Biochemist: The target is a PRC-barrel domain-containing protein from Ermolyevavirinae: MNKFKCVASSIRPDRNGNAFTLESIKKFENLEKPILVNYDQSRVVGRVTDAEVVDGKLIVSGELVVDITDLFVAPSFRSIDAYVEPDSDTLVHTNIEVMSYGLTTSHSDYEATPVEFLKED

The starting binder is an antibody Fv: VH: EVQLVQSGAEVKKPGESLKISCKGSGYTFEDRNIGWVRQMPGKGLEWMGMIDPEDSKIYYSEKFKVQVTISADKSISTAYLQWSSLKASDTAMYYCARLRSGNPQFILYWGQGTLVTVSS VL: DIVMTQTPLSLSVTPGQPASISCRSSQSLIDSDGQNSLHWYLQKPGQSPQLLIYEATTRLSGVPDRFSGSGSGTDFTLKISRVEAEDVGVYYCMQHQDYLRTFGQGTKVEIK

The predicted pose of the binder on its target:
């Protein structure tokens, strides 16, 4: 397993006009969740073992079965409540249920970074 | 406040032309798509098509493509639905619908509706 | 073309009892972001439709929490945990794909 770290998401509105409140994105904190391909529960390729929100960014670390660069770990969630910001039509999620993460080449979050594989001490 | 205000009810005879309007306010009109939805008496909602007021590109549902003309005049923040020759089967309530900016583009705001009655 | 099928088409409910409305699509509605392009609208008597739930599960602010949406792919459900008199009307699911929207037939909810 290859250890990694990255920014998975943030409270900044994404390219599709979806955003988390700070309260909702913090629901990912301190949860260990699988990393899936195509959001398929039968296609587990790793785990997020640590998740923390720092300065409005969801920072995750964990392990992947692959060591391929230029991939992103994106959060998967079910939204329960949201409001619409009138000026931008941004959908702001205020209540969510955390599901998993996805390994992906596409990302909507402007703050997301590619996985960074950690070196052995 | 976002508002979509439609023109008043119309009573027409078969063969007459008609143009109904939908004026948008409380947002930048040309930055959002405007659609039209038909509801025949006692029936459900039917998507007719939409227009991008920025470039006037129109996306018709196949059923309505030759039955109506959709247009907009962004200088007065107004979208239009138009028939060249009305039929009795055009009797319905017509709603304009403002889509959300960005994906997903679901219908976020609705006009109050315009009742069109076509009878001999 | 995507076909949207709602069941039941009519529902008569004793006040305070639950209601459940099913919506099925002829094709998967999961988009490239893993979200369902399925939305629920309510048309109260004499009113324009109003959005209740978007992307299958997300309730807009101001919609009572007795409304909930669930499902993914082709099968979706809207539930009202305790029907109230103000919930009377016709419920529509709607999908969007590119520039096309398709409504279900509608489900009329009445108080018994």
């Amino acid at each position: 397993m290859n250890k990694f770290k990255c920014v998975a998401s943030s409270i900044r509105p994404d390219r599709n006009g979806n955003a988390f409140t700070l309260e909702s994105i913090k629901k990912f904190e301190n949860l260990e969740k699988p990393i899936l391909v195509n959001y398929d529960q039968s296609r587990v390729v790793g785990r997020v073992t640590d998740a923390e929100v720092v300065d409005g960014k969801l920072i995750v670390s964990g392990e992947l079965v692959v060591d391929i660069t230029d991939l992103f770990v994106a959060p998967s969630f079910r939204s329960i409540d949201a409001y619409v910001e009138p000026d931008s039509d941004t959908l702001v999620h205020t209540n969510i249920e955390v599901m998993s993460y996805g390994l992906t080449t596409s990302h909507s979050d402007y703050e997301a970074t590619p996985v960074e594989f950690l070196k052995e001490d | 406040e976002v508002q979509l205000v439609q023109s008043g009810a119309e009573v027409k005879k078969p063969g007459e032309s008609l143009k109904i309007s939908c004026k948008g306010s409380g947002y930048t009109f040309e930055d959002r798509n405007i659609g039209w939805v038909r509801q025949m008496p006692g029936k459900g909602l039917e998507w007719m098509g939409m227009i991008d007021p920025e470039d006037s590109k129109i996306y018709y549902s196949e059923k309505f493509k030759v039955q109506v003309t959709i247009s907009a005049d962004k200088s007065i923040s107004t979208a239009y639905l138009q028939w060249s020759s009305l039929k009795a089967s055009d009797t319905a309530m017509y709603y304009c619908a403002r889509l959300r900016s960005g994906n997903p583009q679901f219908i976020l705001y609705w006009g109050q509706g315009t009742l069109v009655t076509v009878s001999s | 073309d995507i076909v949207m099928t709602q069941t039941p088409l009519s529902l008569s409910v004793t006040p305070g009892q639950p209601a459940s409305i099913s919506c099925r699509s002829s094709q998967s509605l999961i988009d490239s972001d893993g979200q369902n392009s399925l939305h629920w609208y309510l048309q109260k008597p004499g009113q324009s439709p109003q959005l209740l739930i978007y992307e299958a599960t997300t309730r807009l602010s101001g919609v009572p929490d007795r409304f909930s949406g669930s499902g993914s792919g082709t099968d979706f459900t809207l539930k009202i945990s305790r029907v109230e008199a103000e919930d009377v009307g016709v419920y529509y699911c709607m999908q969007h794909q590119d520039y096309l929207r398709t409504f279900g037939q509608g489900t009329k909810v009445e108080i018994k």

Where do they meet?

Structural biologist: All structures and outcomes here are computed rather than measured, so real binding may differ. Numbering is sequential along each chain, and binder residues carry a VH or VL label.

The site centers on a target strand running through Ser79 to Val84, and the turn leading on to Asp89 and Leu91. In CDR-L2, VL Thr57, Thr58, Arg59 and Ser61 hydrogen-bond along that strand's backbone. VH Arg32 and Arg98 form salt bridges with target Asp89, while VH Phe106 and Leu108 rest against target Leu91 and Val84, respectively.

Biochemist: Up, down or flat: how does the first step, VH R32H with VH S101G, affect predicted binding?

Structural biologist: Down, sharply. VH Arg32, in CDR-H1, pairs with target Asp89 and bonds to the Asp87 backbone, while VH Ser101, in CDR-H3, holds Asp89 through a backbone hydrogen bond. The variant cannot be placed reliably on the target. Histidine is shorter and mostly neutral, and glycine loosens a loop, so either could be responsible. The starting design remains the current lead.

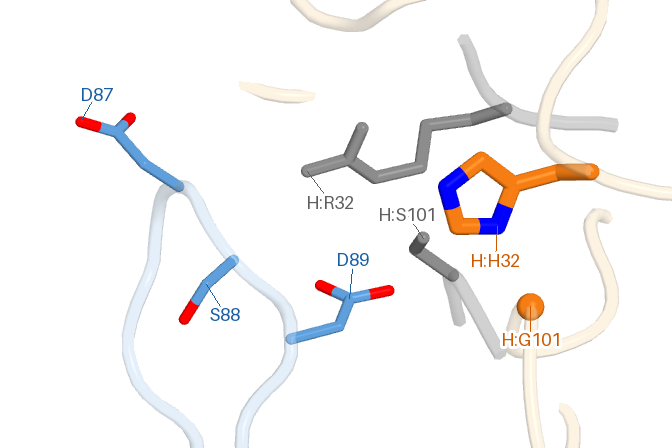
VH R32H and S101G beside target Asp87, Ser88 and Asp89, with old side chains gray, new ones orange and target residues blue. These views use one predicted model apiece and draw its polar contacts as dashes; the text goes by what most predictions agree on, which may be fewer bonds.

Biochemist: Would VH F106Y with VL T57L make a stronger or a weaker candidate?

Structural biologist: Weaker, the prediction says. VH Tyr106 only grazes target Leu91, where phenylalanine packs. VL Leu57 still lies against target Arg78 but, having no hydroxyl, loses the bond to the Ser79 backbone. Hydrogen bonds from VH Arg32 and Ser101 also disappear. The two effects cannot be separated, and neither replacement is kept.

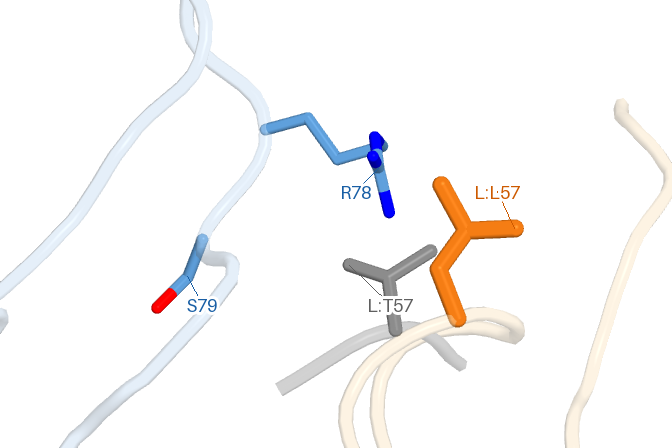
VL T57L with target Arg78 and Ser79.

Biochemist: Is VH R100T with VL Y54K tolerated without loss of affinity?

Structural biologist: Yes, and predicted affinity even improves. VH Arg100, in CDR-H3, bonds to the backbone of target Asn16, Gly17 and Asp89, whereas threonine simply sits against Asp89. In the framework, VL Lys54 keeps tyrosine's contact with target Leu91 but not Ala82. VH Arg32 and Ser101 also give up some contact, yet VH Asn103 now settles against target Asn16, backbone bonded to backbone. The smaller threonine may let the loop seat better, though the credit belongs to the pair. Both enter the current lead.

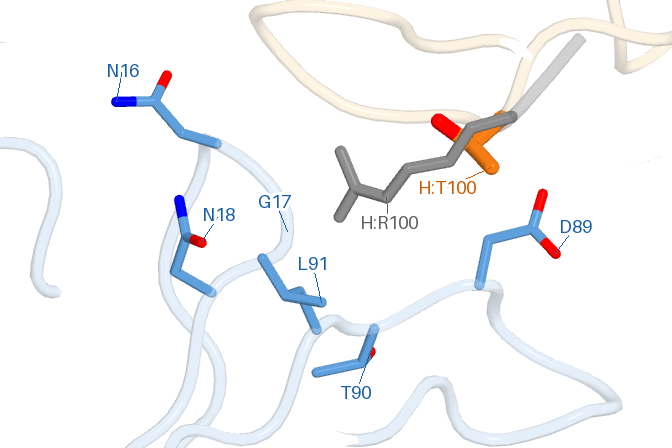
VH R100T with target Asn16, Gly17, Asn18, Asp89 and Leu91.

Biochemist: Does VH S101R strengthen binding?

Structural biologist: No, modelled binding stays about the same. Arginine loses serine's hydrogen bond to the target Ser88 backbone and makes no salt bridge in return. The main-chain bond to target Asp89 survives, which may be what matters here. Serine stays.

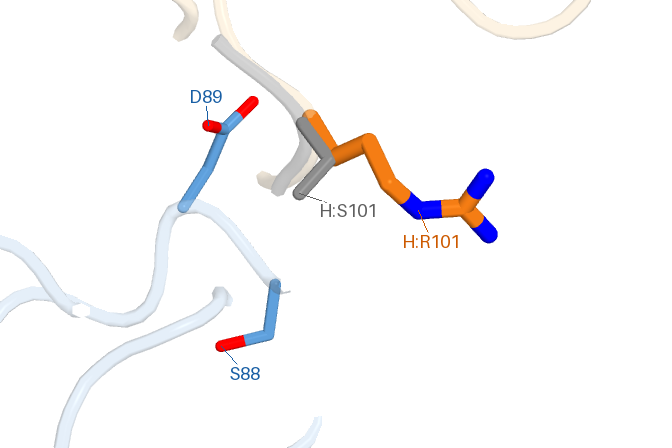
VH S101R with target Ser88 and Asp89.

Biochemist: What does VL D33Y with VL T58W do to affinity?

Structural biologist: It greatly reduces predicted affinity. VL Asp33, in CDR-L1, only brushes target Asn16 and Tyr39, but VL Thr58 hydrogen-bonds to target Ser79 and nestles against Asp81 and Ala82. With both aromatics, no convincing bound arrangement emerges. Tryptophan plausibly crowds the strand, although this step does not isolate it. Both are dropped.

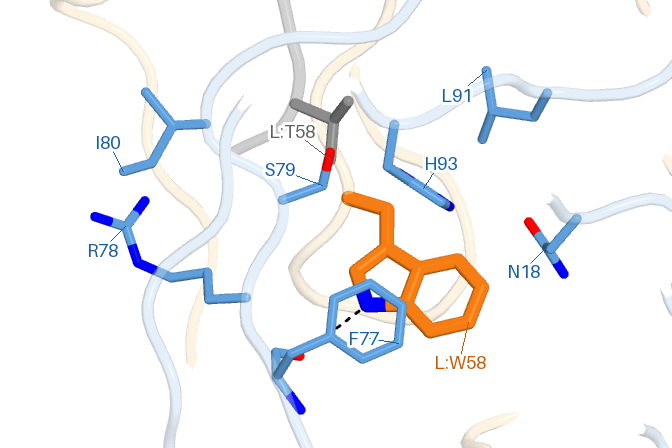
VL T58W with target Phe77 through Ile80, Asn18, Leu91 and His93.

Biochemist: Does VL A56D send binding up, down or nowhere?

Structural biologist: Up, in the prediction. Neither alanine nor aspartate at this CDR-L2 position makes a lasting contact with the target, so the contacts do not explain the gain. VL Asp56 joins the current lead.

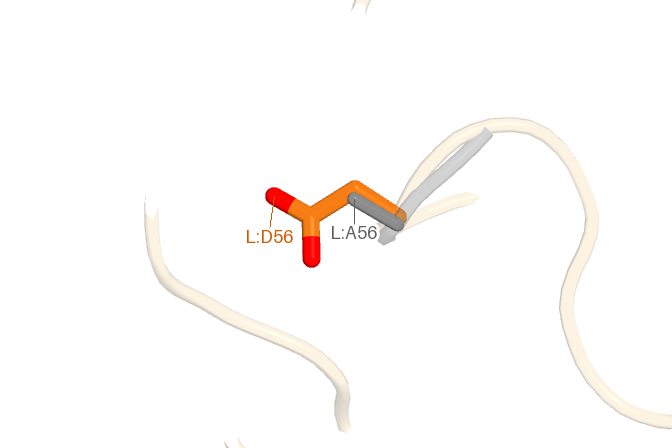
VL A56D, with no target residue near enough to be drawn.

Biochemist: Is the VL R59K variant a stronger or a weaker candidate?

Structural biologist: It is expected to be weaker. Lysine preserves both the backbone pairing with target Ile80 and Ala82 and the salt bridge to Asp81. However, VL Asp65 now lies close to that same Asp81. Arginine's broad guanidinium group may manage the neighboring negative charges better, and it stays.

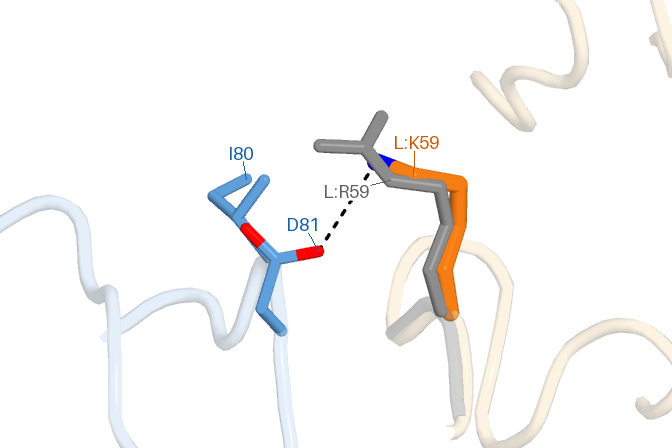
VL R59K with target Ile80 and Asp81.

Biochemist: Is VL R59Y tolerated without loss of affinity?

Structural biologist: No, much of the predicted affinity is lost. Arginine pairs with the strand and with target Asp81, while the tyrosine variant has no dependable placement. A neutral ring cannot make that salt bridge, which probably contributes, though lysine suggests that charge alone is not enough. The current lead is unchanged.

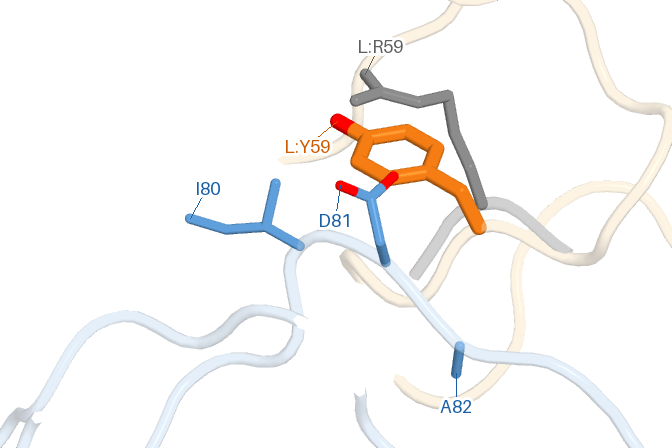
VL R59Y with target Ile80, Asp81 and Ala82.

Biochemist: Does VL Q35K strengthen binding?

Structural biologist: No, computed binding is about level. At this CDR-L1 position, glutamine and lysine both hydrogen-bond to the backbone of target Phe77, so either flexible donor seems to serve. Glutamine is retained.

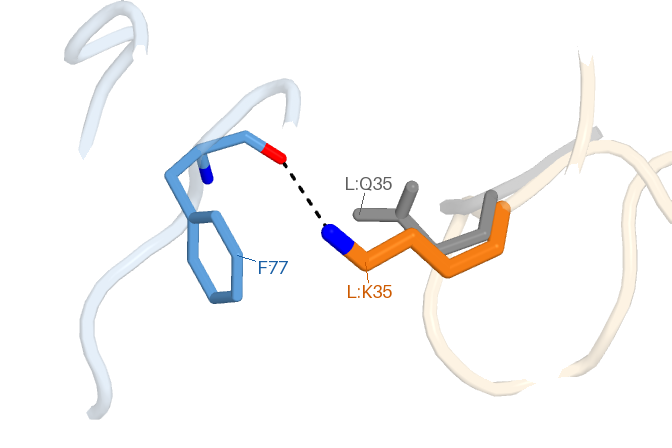
VL Q35K with target Phe77.

Biochemist: What happens to affinity with VH S101K and VH N103L together?

Structural biologist: It is predicted to fall steeply. VH Ser101 bonds to target Ser88 and Asp89, and VH Asn103 to target Asn16, but their replacements only skim those residues. CDR-H3 appears to lose its hold on both patches, and the pair is set aside.

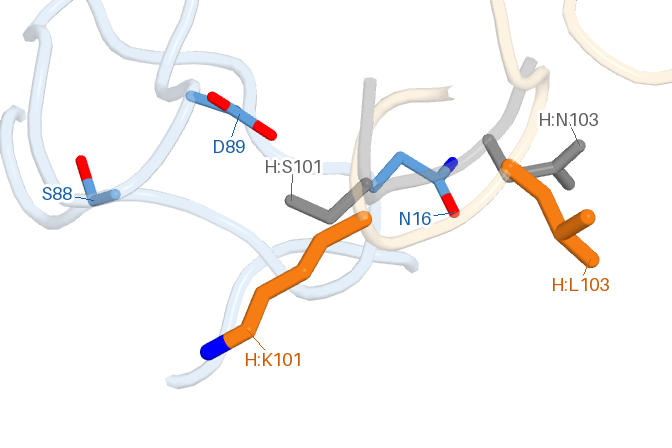
VH S101K and N103L with target Asn16, Ser88 and Asp89.

Biochemist: And VH S101K alone: up, down or flat?

Structural biologist: Flat, as modelled. Lysine loses the bond to target Ser88 but keeps the backbone bond to Asp89 and leans against it, while VL Leu60 picks up target Ala82. That points to VH Leu103, alone or combined with the lysine, as the trouble in the previous step. The current lead keeps serine.

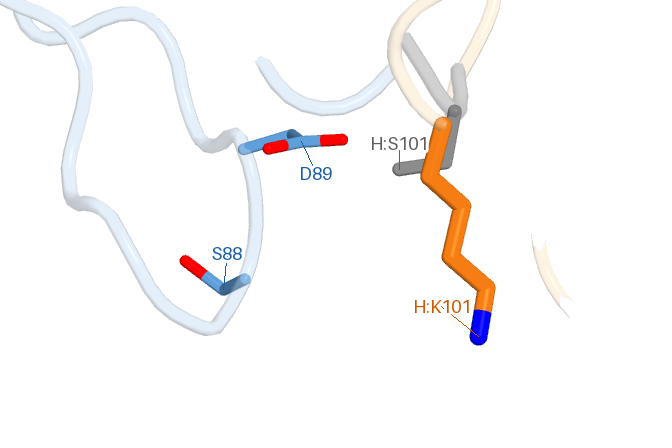
VH S101K with target Ser88 and Asp89.

Biochemist: Would VH R32W give a stronger or a weaker candidate?

Structural biologist: Far weaker, by prediction. Tryptophan lies against target Asp89 but cannot replace the salt bridge. VH Thr100 also loses its contact with Asp89, and VH Ser101 its bonds to Ser88 and Asp89. This single replacement suggests that the charge pair steadies the surrounding network. Arginine stays.

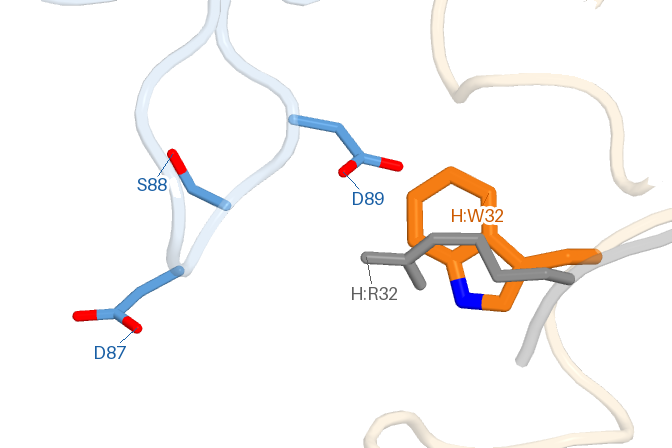
VH R32W with target Asp87, Ser88 and Asp89.

Biochemist: Can the binder take VH T100R with VH N103V without losing affinity?

Structural biologist: No, computed affinity drops. The restored arginine bonds to target Asn16, Gly17, Asn18 and Asp89. Valine keeps asparagine's contacts with target Asn16 and adds a backbone bond to Asn18, while VH Ser101 loses its bond to target Ser88. The interface looks richer overall, so the contacts do not readily explain the decline. Neither replacement is carried forward.

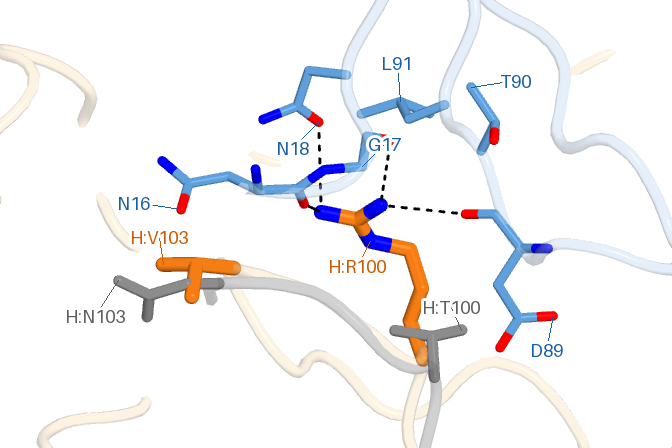
VH T100R and N103V with target Asn16, Gly17, Asn18 and Asp89.

Biochemist: Does VH L99N with VL Q35Y strengthen binding?

Structural biologist: No, predicted binding gets much weaker. VH residue 99, in CDR-H3, hardly reaches target Asp89 in either form. VL Tyr35 loses the bond to the target Phe77 backbone and merely brushes Ser76 and Phe77. That loss could matter, as could a polar asparagine disturbing the base of CDR-H3. Both are dropped.

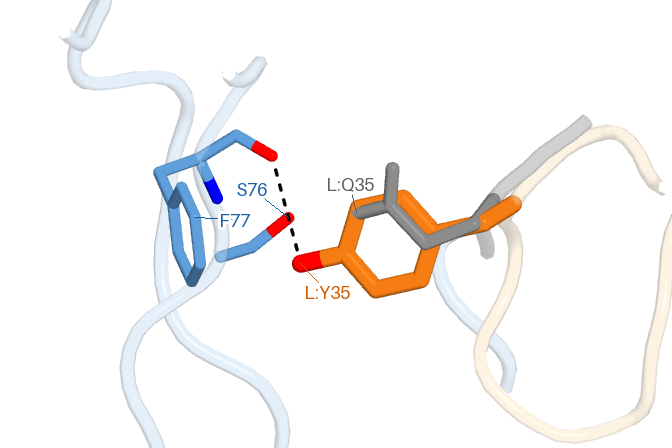
VL Q35Y with target Ser76 and Phe77.

Biochemist: What does VH T100F with VH F106M do to affinity?

Structural biologist: It lowers expected affinity a great deal. VH Phe100 keeps threonine's contact with target Asp89 and adds Leu91, but VH Met106 loses even a glancing contact with target Val84, and VH Ser101 releases Ser88. Added bulk at one position or a missing ring at the other may reshape the loop. The current lead stands.

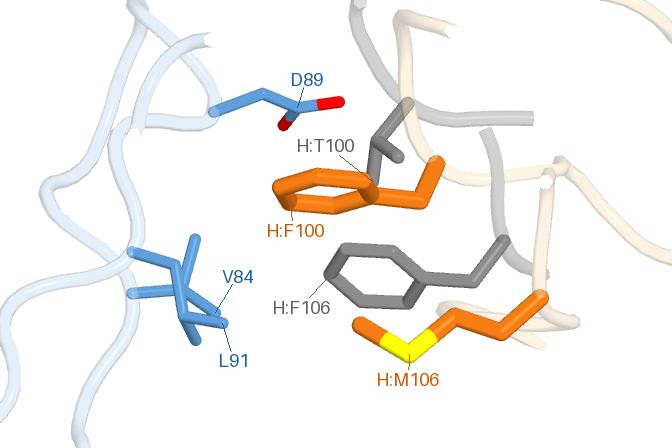
VH T100F and F106M with target Val84, Asp89 and Leu91.

Biochemist: Up, down or flat for VH L108Y?

Structural biologist: Up, according to the prediction. Both side chains at this CDR-H3 position rest on target Val84. The broader ring may cover that hydrophobic residue better, though no new partner appears. VH Tyr108 enters the current lead.

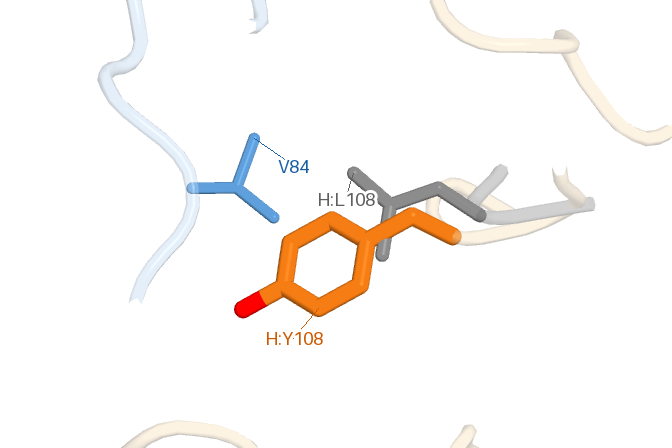
VH L108Y with target Val84.

Biochemist: Which design comes out best overall?

Structural biologist: The one carrying VH R100T and L108Y with VL Y54K and A56D, which is predicted to bind far better than the start and has a confidently modelled interface.

Its sequence is: VH: EVQLVQSGAEVKKPGESLKISCKGSGYTFEDRNIGWVRQMPGKGLEWMGMIDPEDSKIYYSEKFKVQVTISADKSISTAYLQWSSLKASDTAMYYCARLTSGNPQFIYYWGQGTLVTVSS VL: DIVMTQTPLSLSVTPGQPASISCRSSQSLIDSDGQNSLHWYLQKPGQSPQLLIKEDTTRLSGVPDRFSGSGSGTDFTLKISRVEAEDVGVYYCMQHQDYLRTFGQGTKVEIK

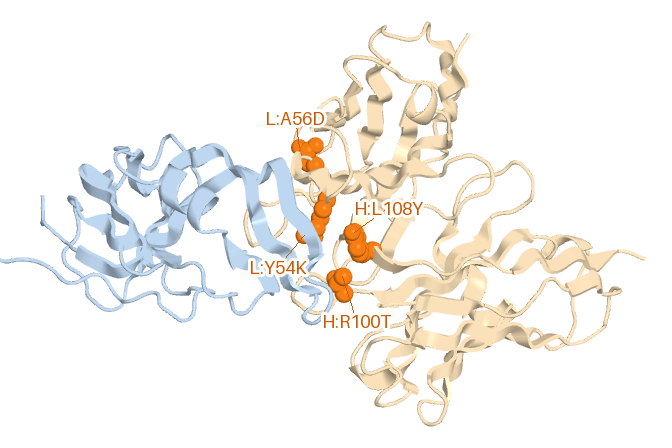
The whole final complex, with the target pale blue, the binder pale orange and side chains that differ from the start as orange spheres.

Biochemist: So what does this target want from a binder?

Structural biologist: The predictions favor two anchors. One is CDR-L2 lying along the target strand, with small hydroxyl side chains at VL Thr57 and Thr58, backbone pairing from VL Arg59 and Ser61, and arginine in preference to lysine facing target Asp81. The other is positive charge at target Asp89, supplied by VH Arg32 and Arg98.

Around these, they favor aromatic VH Phe106 and Tyr108 on target Val84, VH Asn103 against target Asn16, and compact VH Thr100 together with VL Lys54. VL Asp56 helps without steady contact. VH position 101 accepts serine, lysine or arginine, and VL position 35 glutamine or lysine.

They disfavor aromatics in place of VH Arg32 or VL Arg59. On the less certain evidence of paired replacements, they also disfavor bulky rings at VL 35, VL 58 and VH 100, and leucine at VH 103. Keeping the backbone pairing and salt bridges intact seems to count for more than adding contacts.